# Substitutions in a nanobody against a Clostridium tyrosine phosphatase

An arginine, set in a loop between a serine and a glutamate, is the landmark of this site on a low molecular weight protein-tyrosine-phosphatase from Clostridium. The binder is a nanobody of 122 residues. All structures and binding outcomes here are computed, not measured.

Target sequence: MVRVLFVCLGNICRSPMAEFLLKHLAKERGCDDQLIIDSAATSREEIGNPVHSGTVKKLAELHISCAGKRAAHITQCNWESYDYLLGMETSNLNNMTRILREADTKKMRRLLDFTKRPRDIADPWFTGDFEVTYNDIMEGCLAFLDDLEAKGLIQYKRKVQK

Starting nanobody: QVQLVETGGGLVQAGGSLRLSCAASGNSISKFVMGWYRQAPGKQRELVAAINSKGNTNYADSVQGRFTISRDNAKNAVYLQMNSLTPEDTAVYFCNAERRRRGYDGEFYDYWGQGTQVTVSS

The predicted pose of the binder on its target:
């Protein structure tokens, strides 16, 4: 069982998108029973608020529901139990290190660090561009799943259709 | 730029109540998200309650319905009313103030008090 926590500033735009996209991809590949996937925020500002309408709309275009998801702070999670703490940008990692005193920083990586072009994922709250953010998150989720499979941490049970 | 001092801790019997106060100085808390955390020996520090600058509140499941966070911006203070206390509520309680830095760099200011001990005897 691999436990993954996606982290962004507010847990309303990027990390919920990553959470539900990875759940969807894992189901398509028949490995969803091998993963626990959740998301949280480094800031308390949005705690209890629903997913941002831009993310809801983008997920709905893919027939992915995020109903019931509310922003949660990382200190409300059992964060020590996760194998991966995946930030959307470098500031998420810096904030996690400051908030989670003595946490194992080896668990902390950016989602796009799993790709061939490591980089931050832009915050669509500021850019307004949920499509670019979606493309980045999808790239990262696909690379992350493939990395887990290549390391033998999960096993795909279905053919990936093209 | 913000100093936080907690008071109101102490020893109380199970089923009792306490009211914690957090006095802030150095800057107004009116624009801050204020919170109470607690840490028992050997455990992680956990969020107990938060109140944002608009007065919206959130609580840990373990304290929902028993604890109430409030703020008084005129007195530059935050409070935690703790009712129906159990020995599992025994911890050091910390006040926290969070404010987003200006711009879009993803950073925020974060200030902590020194903590006040709450001990609930059975």
């Amino acid at each position: 069982m691999v436990r993954v926590l996606f982290v962004c500033l507010g847990n309303i735009c990027r990390s919920p998108m990553a959470e539900f996209l990875l759940k969807h991809l894992a189901k398509e590949r028949g490995c969803d029973d091998q993963l626990i996937i959740d998301s949280a925020a480094t800031s308390r500002e949005e705690i209890g608020n629903p997913v941002h309408s831009g993310t809801v709309k983008k997920l709905a275009e893919l027939h992915i529901s995020c109903a019931g998801k509310r922003a949660a702070h990382i200190t409300q999670c059992n964060w020590e139990s996760y194998d991966y703490l995946l930030g959307m940008e470098t500031s998420n990692l810096n904030n996690m290190t400051r908030i989670l005193r003595e946490a194992d920083t080896k668990k902390m990586r950016r989602l796009l660090d799993f790709t061939k072009r490591p980089r931050d994922i832009a915050d669509p709250w500021f850019t307004g561009d949920f499509e670019v953010t979606y493309n980045d998150i999808m790239e990262g989720c696909l690379a992350f799943l493939d990395d887990l499979e290549a390391k033998g941490l999960i096993q795909y049970k279905r053919k990936v259709q093209k | 730029q913000v100093q936080l001092v907690e008071t109101g801790g102490g020893l109380v019997q199970a089923g009792g109540s306490l009211r914690l106060s957090c006095a802030a100085s150095g800057n107004s808390i009116s624009k801050f998200v204020m919170g109470w955390y607690r840490q028992a020996p050997g455990k992680q520090r956990e969020l107990v309650a938060a109140i944002n600058s608009k007065g919206n509140t959130n609580y840990a499941d373990s304290v929902q319905g028993r604890f109430t966070i409030s703020r008084d911006n005129a007195k530059n203070a935050v409070y935690l009313q703790m009712n129906s206390l159990t020995p599992e509520d025994t911890a050091v309680y910390f006040c926290n103030a969070e404010r987003r830095r200006r711009g879009y760099d993803g950073e925020f200011y974060d200030y902590w008090g020194q903590g006040t001990q709450v001990t609930v005897s059975s």

Numbering runs sequentially along each chain and follows no antibody scheme. Every substitution is in the nanobody, and each variant is compared with the parent sequence, the best design up to that point.

## Asn96Ile and Glu98Ser

Problem: In CDR3, Asn96 hydrogen-bonds to the landmark, target Arg44. Glu98 forms a salt bridge with that arginine and hydrogen-bonds to its backbone and to target Ser43. What do Asn96Ile and Glu98Ser do?

Solution: Predicted affinity decreases, and no reliable complex emerges. Isoleucine lacks a polar side chain and serine lacks charge, so the arginine probably loses partners, though either substitution could be responsible.

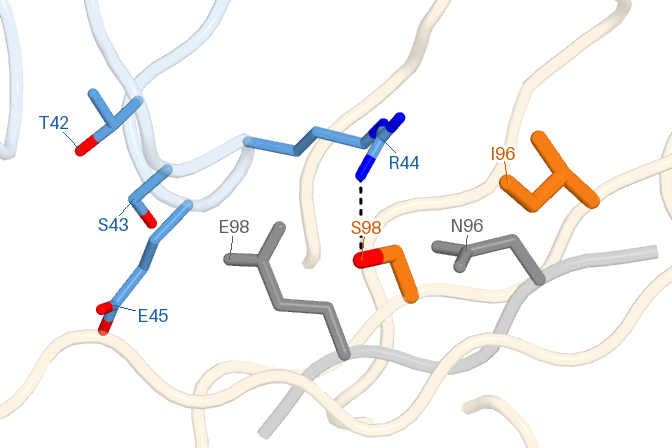
Asn96Ile and Glu98Ser near target Ser43, Arg44 and Glu45, with old side chains gray, new ones orange and target residues blue. Each close-up shows one of several predicted models, with close polar atoms joined by dashes; only those that persist from model to model count as bonds in the text.

## Gly103Phe and Glu107Gln

Problem: Gly103 grazes target Phe126, while Glu107 brushes target Ser91, Asn94 and Asn95. How does CDR3 take Gly103Phe with Glu107Gln?

Solution: This variant is a poorer predicted binder, with an uncertain placement. Such faint contacts explain little, but replacing glycine may restrict the loop's shape.

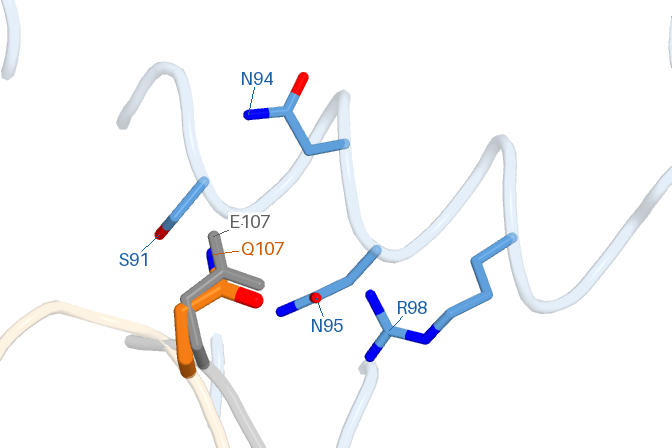
Glu107Gln beside target Ser91, Asn94, Asn95 and Arg98.

## Asn52Gln and Glu107Pro

Problem: Asn52, in CDR2, only just reaches target Glu45, and Glu107 lies lightly against target Ser91, Asn94 and Asn95. What follows from Asn52Gln and Glu107Pro?

Solution: Predicted affinity is lower, and the binding geometry is unresolved. Proline could distort the CDR3 backbone, but its effect cannot be separated from glutamine's.

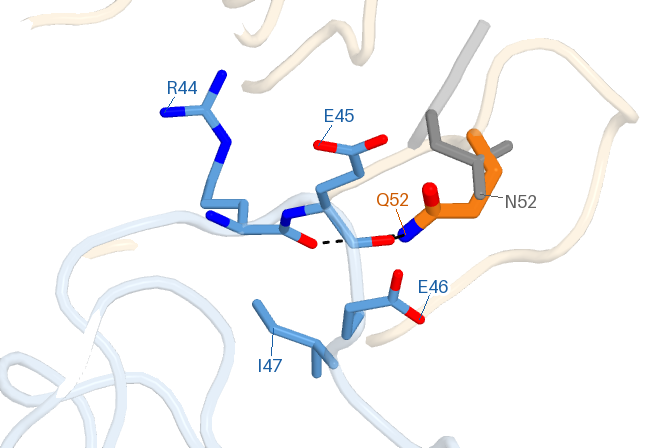
Asn52Gln beside the target loop from Arg44 to Ile47.

## Tyr59Phe and Arg100Gly

Problem: Tyr59 in CDR2 skims target Gln76, and Arg100 in CDR3 skims target Leu9 and Phe126. What is the effect of Tyr59Phe plus Arg100Gly?

Solution: The pair is predicted to be harmful and yields no dependable model. The contacts do not say why, although glycine might loosen CDR3.

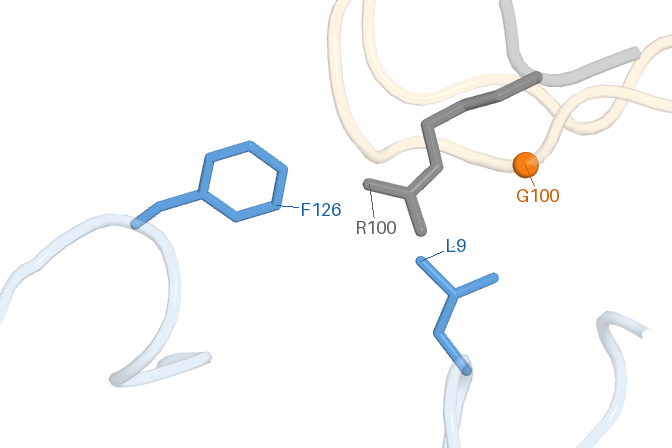
Arg100Gly near target Leu9 and Phe126.

## Asp110Glu

Problem: Asp110, in CDR3, rests against target Arg98 and forms a salt bridge with it. How does Asp110Glu compare?

Solution: Predicted affinity decreases, and the nanobody cannot be placed with confidence. The charge is unchanged, so the extra methylene presumably puts the carboxylate out of position.

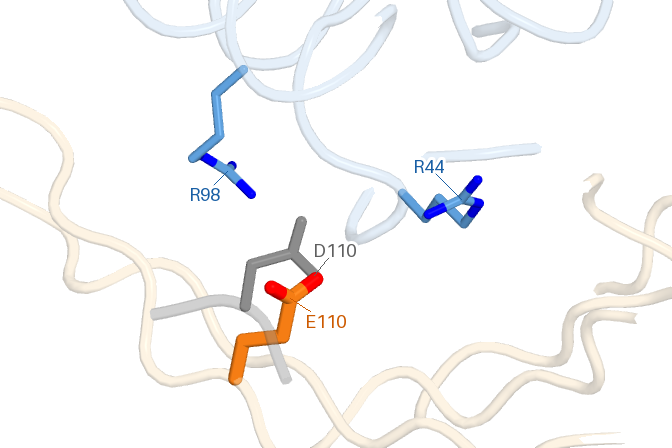
Asp110Glu with target Arg44 and Arg98.

## Asn96Gly

Problem: Asn96 hydrogen-bonds to target Arg44. What happens with Asn96Gly alone?

Solution: The result is a poorer predicted binder without a trustworthy structure. Like isoleucine earlier, glycine offers no side-chain hydrogen bond, which suggests that the asparagine's amide matters.

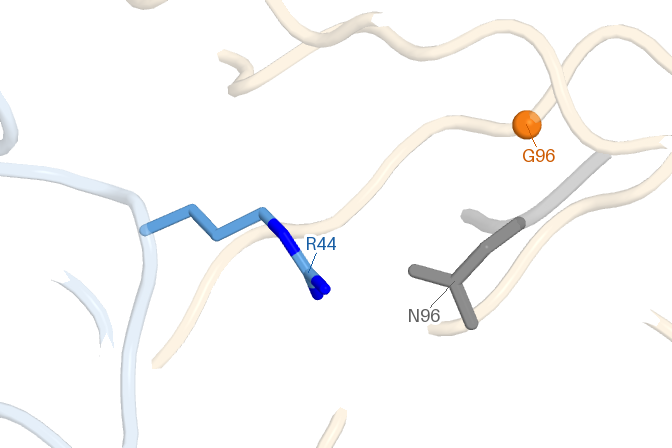
Asn96Gly next to target Arg44.

## Asn52Lys and Asn58Tyr

Problem: In CDR2, Asn52 grazes target Glu45, while Asn58 lies against target Ile47 and hydrogen-bonds to target Gln76. What do Asn52Lys and Asn58Tyr bring?

Solution: Predicted affinity increases, and this variant becomes the parent sequence. Lys52 lies along target Glu45 and hydrogen-bonds to the backbone of target Ile47. Tyr58 keeps asparagine's contacts and also presses against target Gln76. A positive charge plausibly suits this acidic loop, and a ring covers more surface, though neither effect is isolated. The gain comes even though nanobody Glu98 now sits near the like-charged target Glu45 and nanobody Phe108 leaves target Arg98.

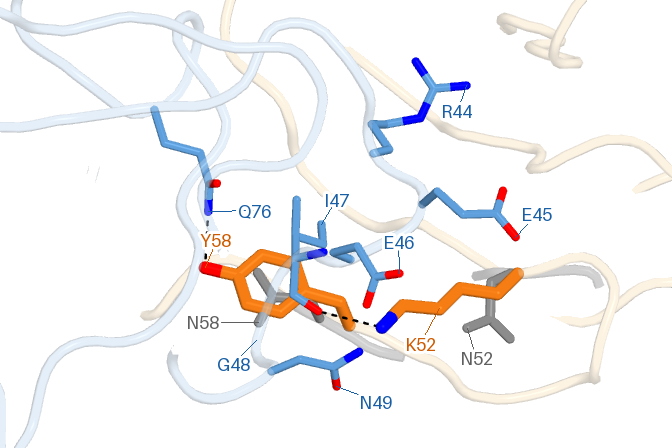
Asn52Lys and Asn58Tyr with target Glu45, Ile47, Gly48 and Gln76.

## Lys52Asn and Tyr58His

Problem: Lys52 engages target Glu45 and Ile47, and Tyr58 spans target Ile47 and Gln76. What comes of Lys52Asn with Tyr58His?

Solution: Predicted affinity is far lower, and no convincing complex forms. Asparagine gives up lysine's reach and charge, and histidine's smaller ring may not replace tyrosine's.

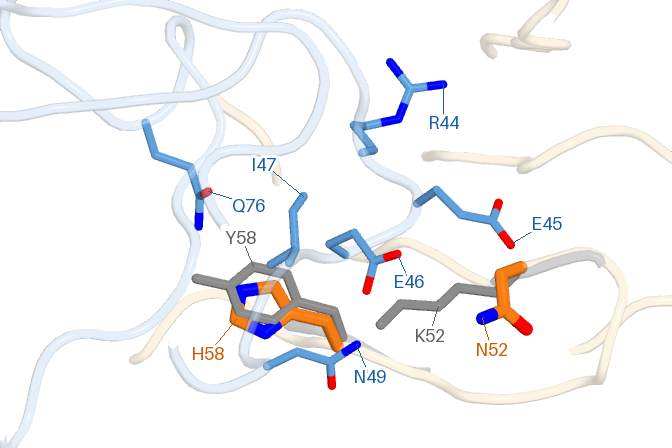
Lys52Asn and Tyr58His near target Glu45, Ile47 and Gln76.

## Asp105Ser and Phe108Leu

Problem: In CDR3, Asp105 brushes target Glu89 and Ser91, while Phe108 sits against target Leu9, Thr42, Asn95 and Ile99. How do Asp105Ser and Phe108Leu fare?

Solution: This is a better predicted binder, and both substitutions are carried forward. Ser105 makes no lasting contact. Leu108 nestles against target Leu9, Thr42, Ser43 and Asn95, and its backbone hydrogen-bonds to target Asn95 and Arg98. Nanobody Ala50 and the Asn96 backbone gain contacts with target Arg44, and nanobody Tyr37 bonds to target His73. Leucine may let the loop sit closer, or removing an acid near target Glu89 may ease repulsion.

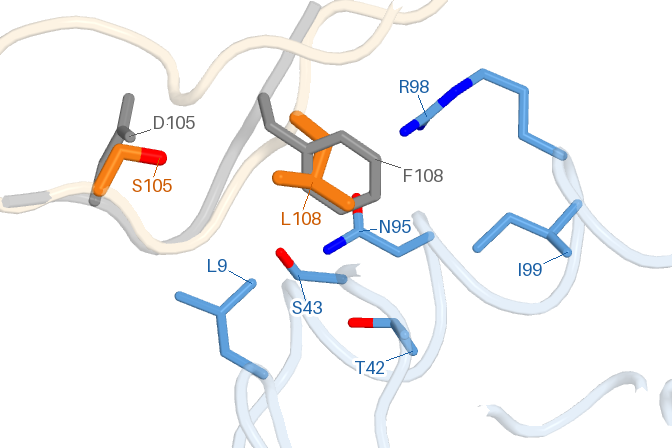
Phe108Leu and Asp105Ser, shown with target Leu9, Thr42, Ser43, Asn95 and Arg98.

## Gly106Ser and Glu107His

Problem: The Gly106 backbone hydrogen-bonds to target Asn95. Glu107 now touches target Ser91 and hydrogen-bonds to target Asn94. What do Gly106Ser and Glu107His change?

Solution: The pair is predicted to be harmless but no real gain, so the parent sequence stays. Ser106 meets target Leu9 and hydrogen-bonds to target Glu89, Ser91 and Asp123, while His107 only grazes Ser91. Nanobody Arg102 and Tyr104 reach target Trp125 and Thr127, respectively. Gains and losses apparently cancel.

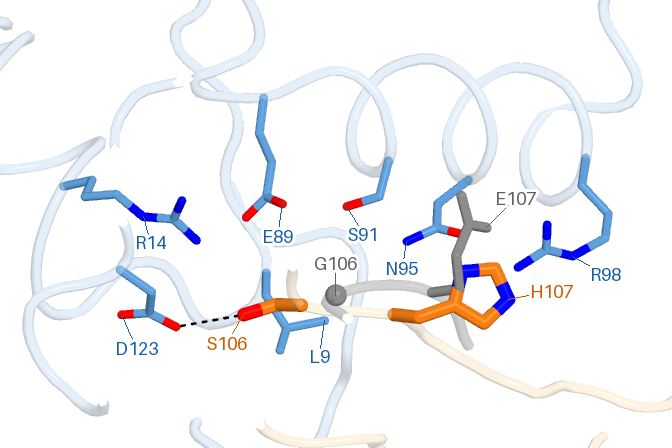
Gly106Ser and Glu107His among target Leu9, Glu89, Ser91, Asn95 and Asp123.

## Glu98Lys and Leu108Val

Problem: Glu98 holds target Ser43 and Arg44, and Leu108 occupies the patch around target Leu9, Thr42 and Asn95. What results from Glu98Lys and Leu108Val?

Solution: Predicted affinity decreases sharply, leaving no credible binding mode. Lysine puts a positive charge where the arginine had an acidic partner, and valine may be too short for the patch. Either could account for the loss.

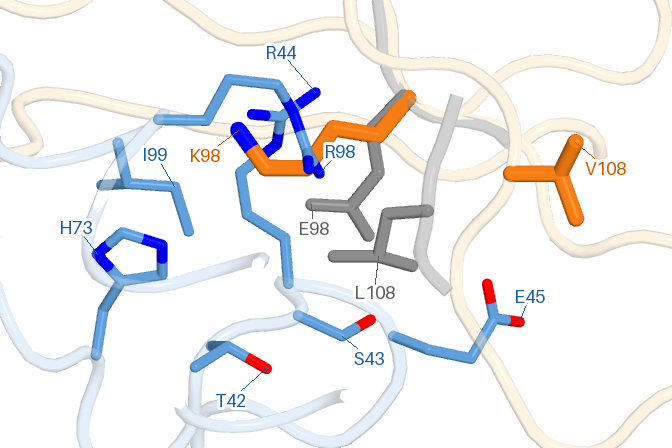
Glu98Lys and Leu108Val, laid onto the earlier design's pose, with target Thr42, Ser43, Arg44 and Arg98.

## Gly35Thr

Problem: Gly35, in CDR1, makes only glancing contact with target Arg44. What does Gly35Thr do?

Solution: Predicted affinity is much higher, making this the new parent sequence. Thr35 rests against the arginine, probably filling space that glycine leaves empty. Nearby, nanobody Val33 gains contact with target Glu45 but loses its backbone bond to Arg44. Nanobody Tyr37 trades target His73 for a hydrogen bond to target Thr75, and nanobody Leu47 meets target Ile47.

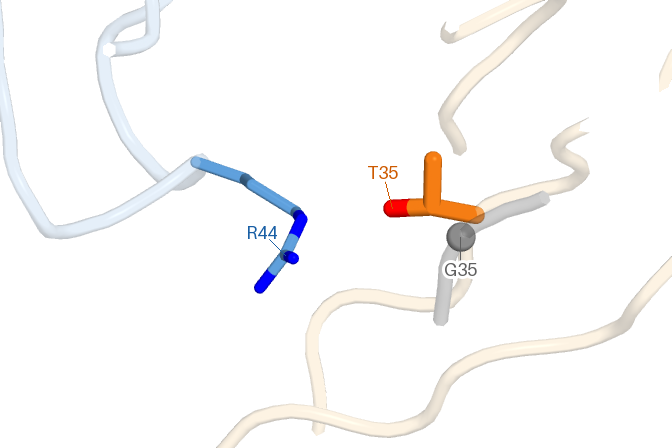
Gly35Thr beside target Arg44.

## Tyr58Leu

Problem: Tyr58 covers target Ile47, Gly48 and Gln76 and hydrogen-bonds to the glutamine. How does Tyr58Leu perform?

Solution: It is predicted to be harmful. Leu58 retains only target Ile47, which nanobody Leu47 no longer touches. A greasy side chain alone seems insufficient where tyrosine supplies both a broad ring and a hydroxyl.

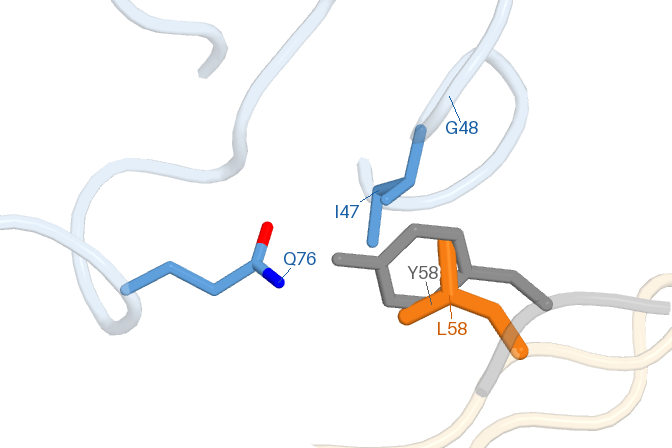
Tyr58Leu with target Ile47, Gly48 and Gln76.

## Thr35Phe and Lys52Arg

Problem: Thr35 touches target Arg44, while Lys52 lies on target Glu45 and Ile47 and bonds to the latter's backbone. What is the effect of Thr35Phe with Lys52Arg?

Solution: The variant is a far poorer predicted binder, with no settled placement. Phenylalanine may overfill the space beside target Arg44, or arginine's broad tip may fit less well than lysine's.

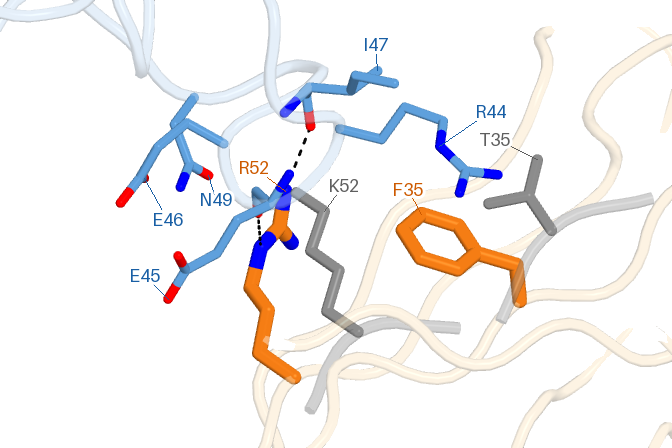
Lys52Arg and Thr35Phe, shown with target Arg44, Glu45 and Ile47.

## Ser53Ala

Problem: Ser53, in CDR2, hydrogen-bonds to target Glu45 through its side chain and backbone. What happens with Ser53Ala?

Solution: Predicted affinity is essentially unchanged, and the parent sequence is kept. Ala53 has no persistent contact. Nanobody Lys52 gains a hydrogen bond to the target Glu45 backbone, perhaps compensating, while no longer resting on target Ile47.

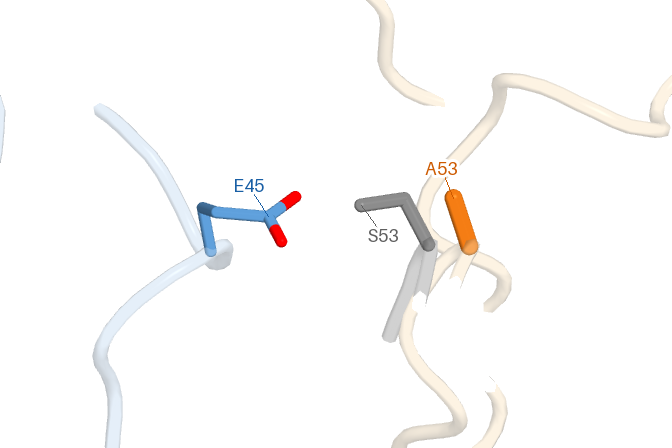
Ser53Ala next to target Glu45.

## What the predictions favor

The best design carries Gly35Thr, Asn52Lys, Asn58Tyr, Asp105Ser and Phe108Leu. Its predicted affinity is far higher than the starting nanobody's, and its interface is modelled with confidence.

Final nanobody: QVQLVETGGGLVQAGGSLRLSCAASGNSISKFVMTWYRQAPGKQRELVAAIKSKGNTYYADSVQGRFTISRDNAKNAVYLQMNSLTPEDTAVYFCNAERRRRGYSGELYDYWGQGTQVTVSS

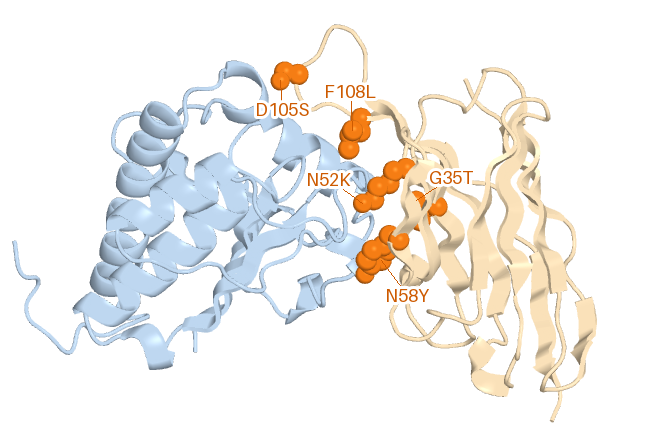
The final complex, with the target pale blue, the nanobody pale orange and side chains that differ from the start as orange spheres.

The predictions favor surrounding target Arg44 with complementary nanobody side chains: a small threonine at 35, hydrogen bonds from Tyr37 and Asn96, and acids at 98 and 110. In the final model, Asp110 pairs with this arginine instead of target Arg98.

They also favor lysine at 52 along target Glu45 and Ile47, tyrosine at 58 across target Ile47 and Gln76, and leucine at 108 against target Leu9 and Thr42. The evidence for 52 and 108 comes only from paired substitutions. Nanobody position 53 tolerates alanine, and 106 and 107 accept serine and histidine together.

The modelled outcomes argue against removing the amide at 96, lengthening the acid at 110 or putting leucine at 58. Less certainly, since these come with other changes, they warn against losing the negative charge at 98, a bulky ring at 35, glycine at 100, phenylalanine at 103 and proline at 107.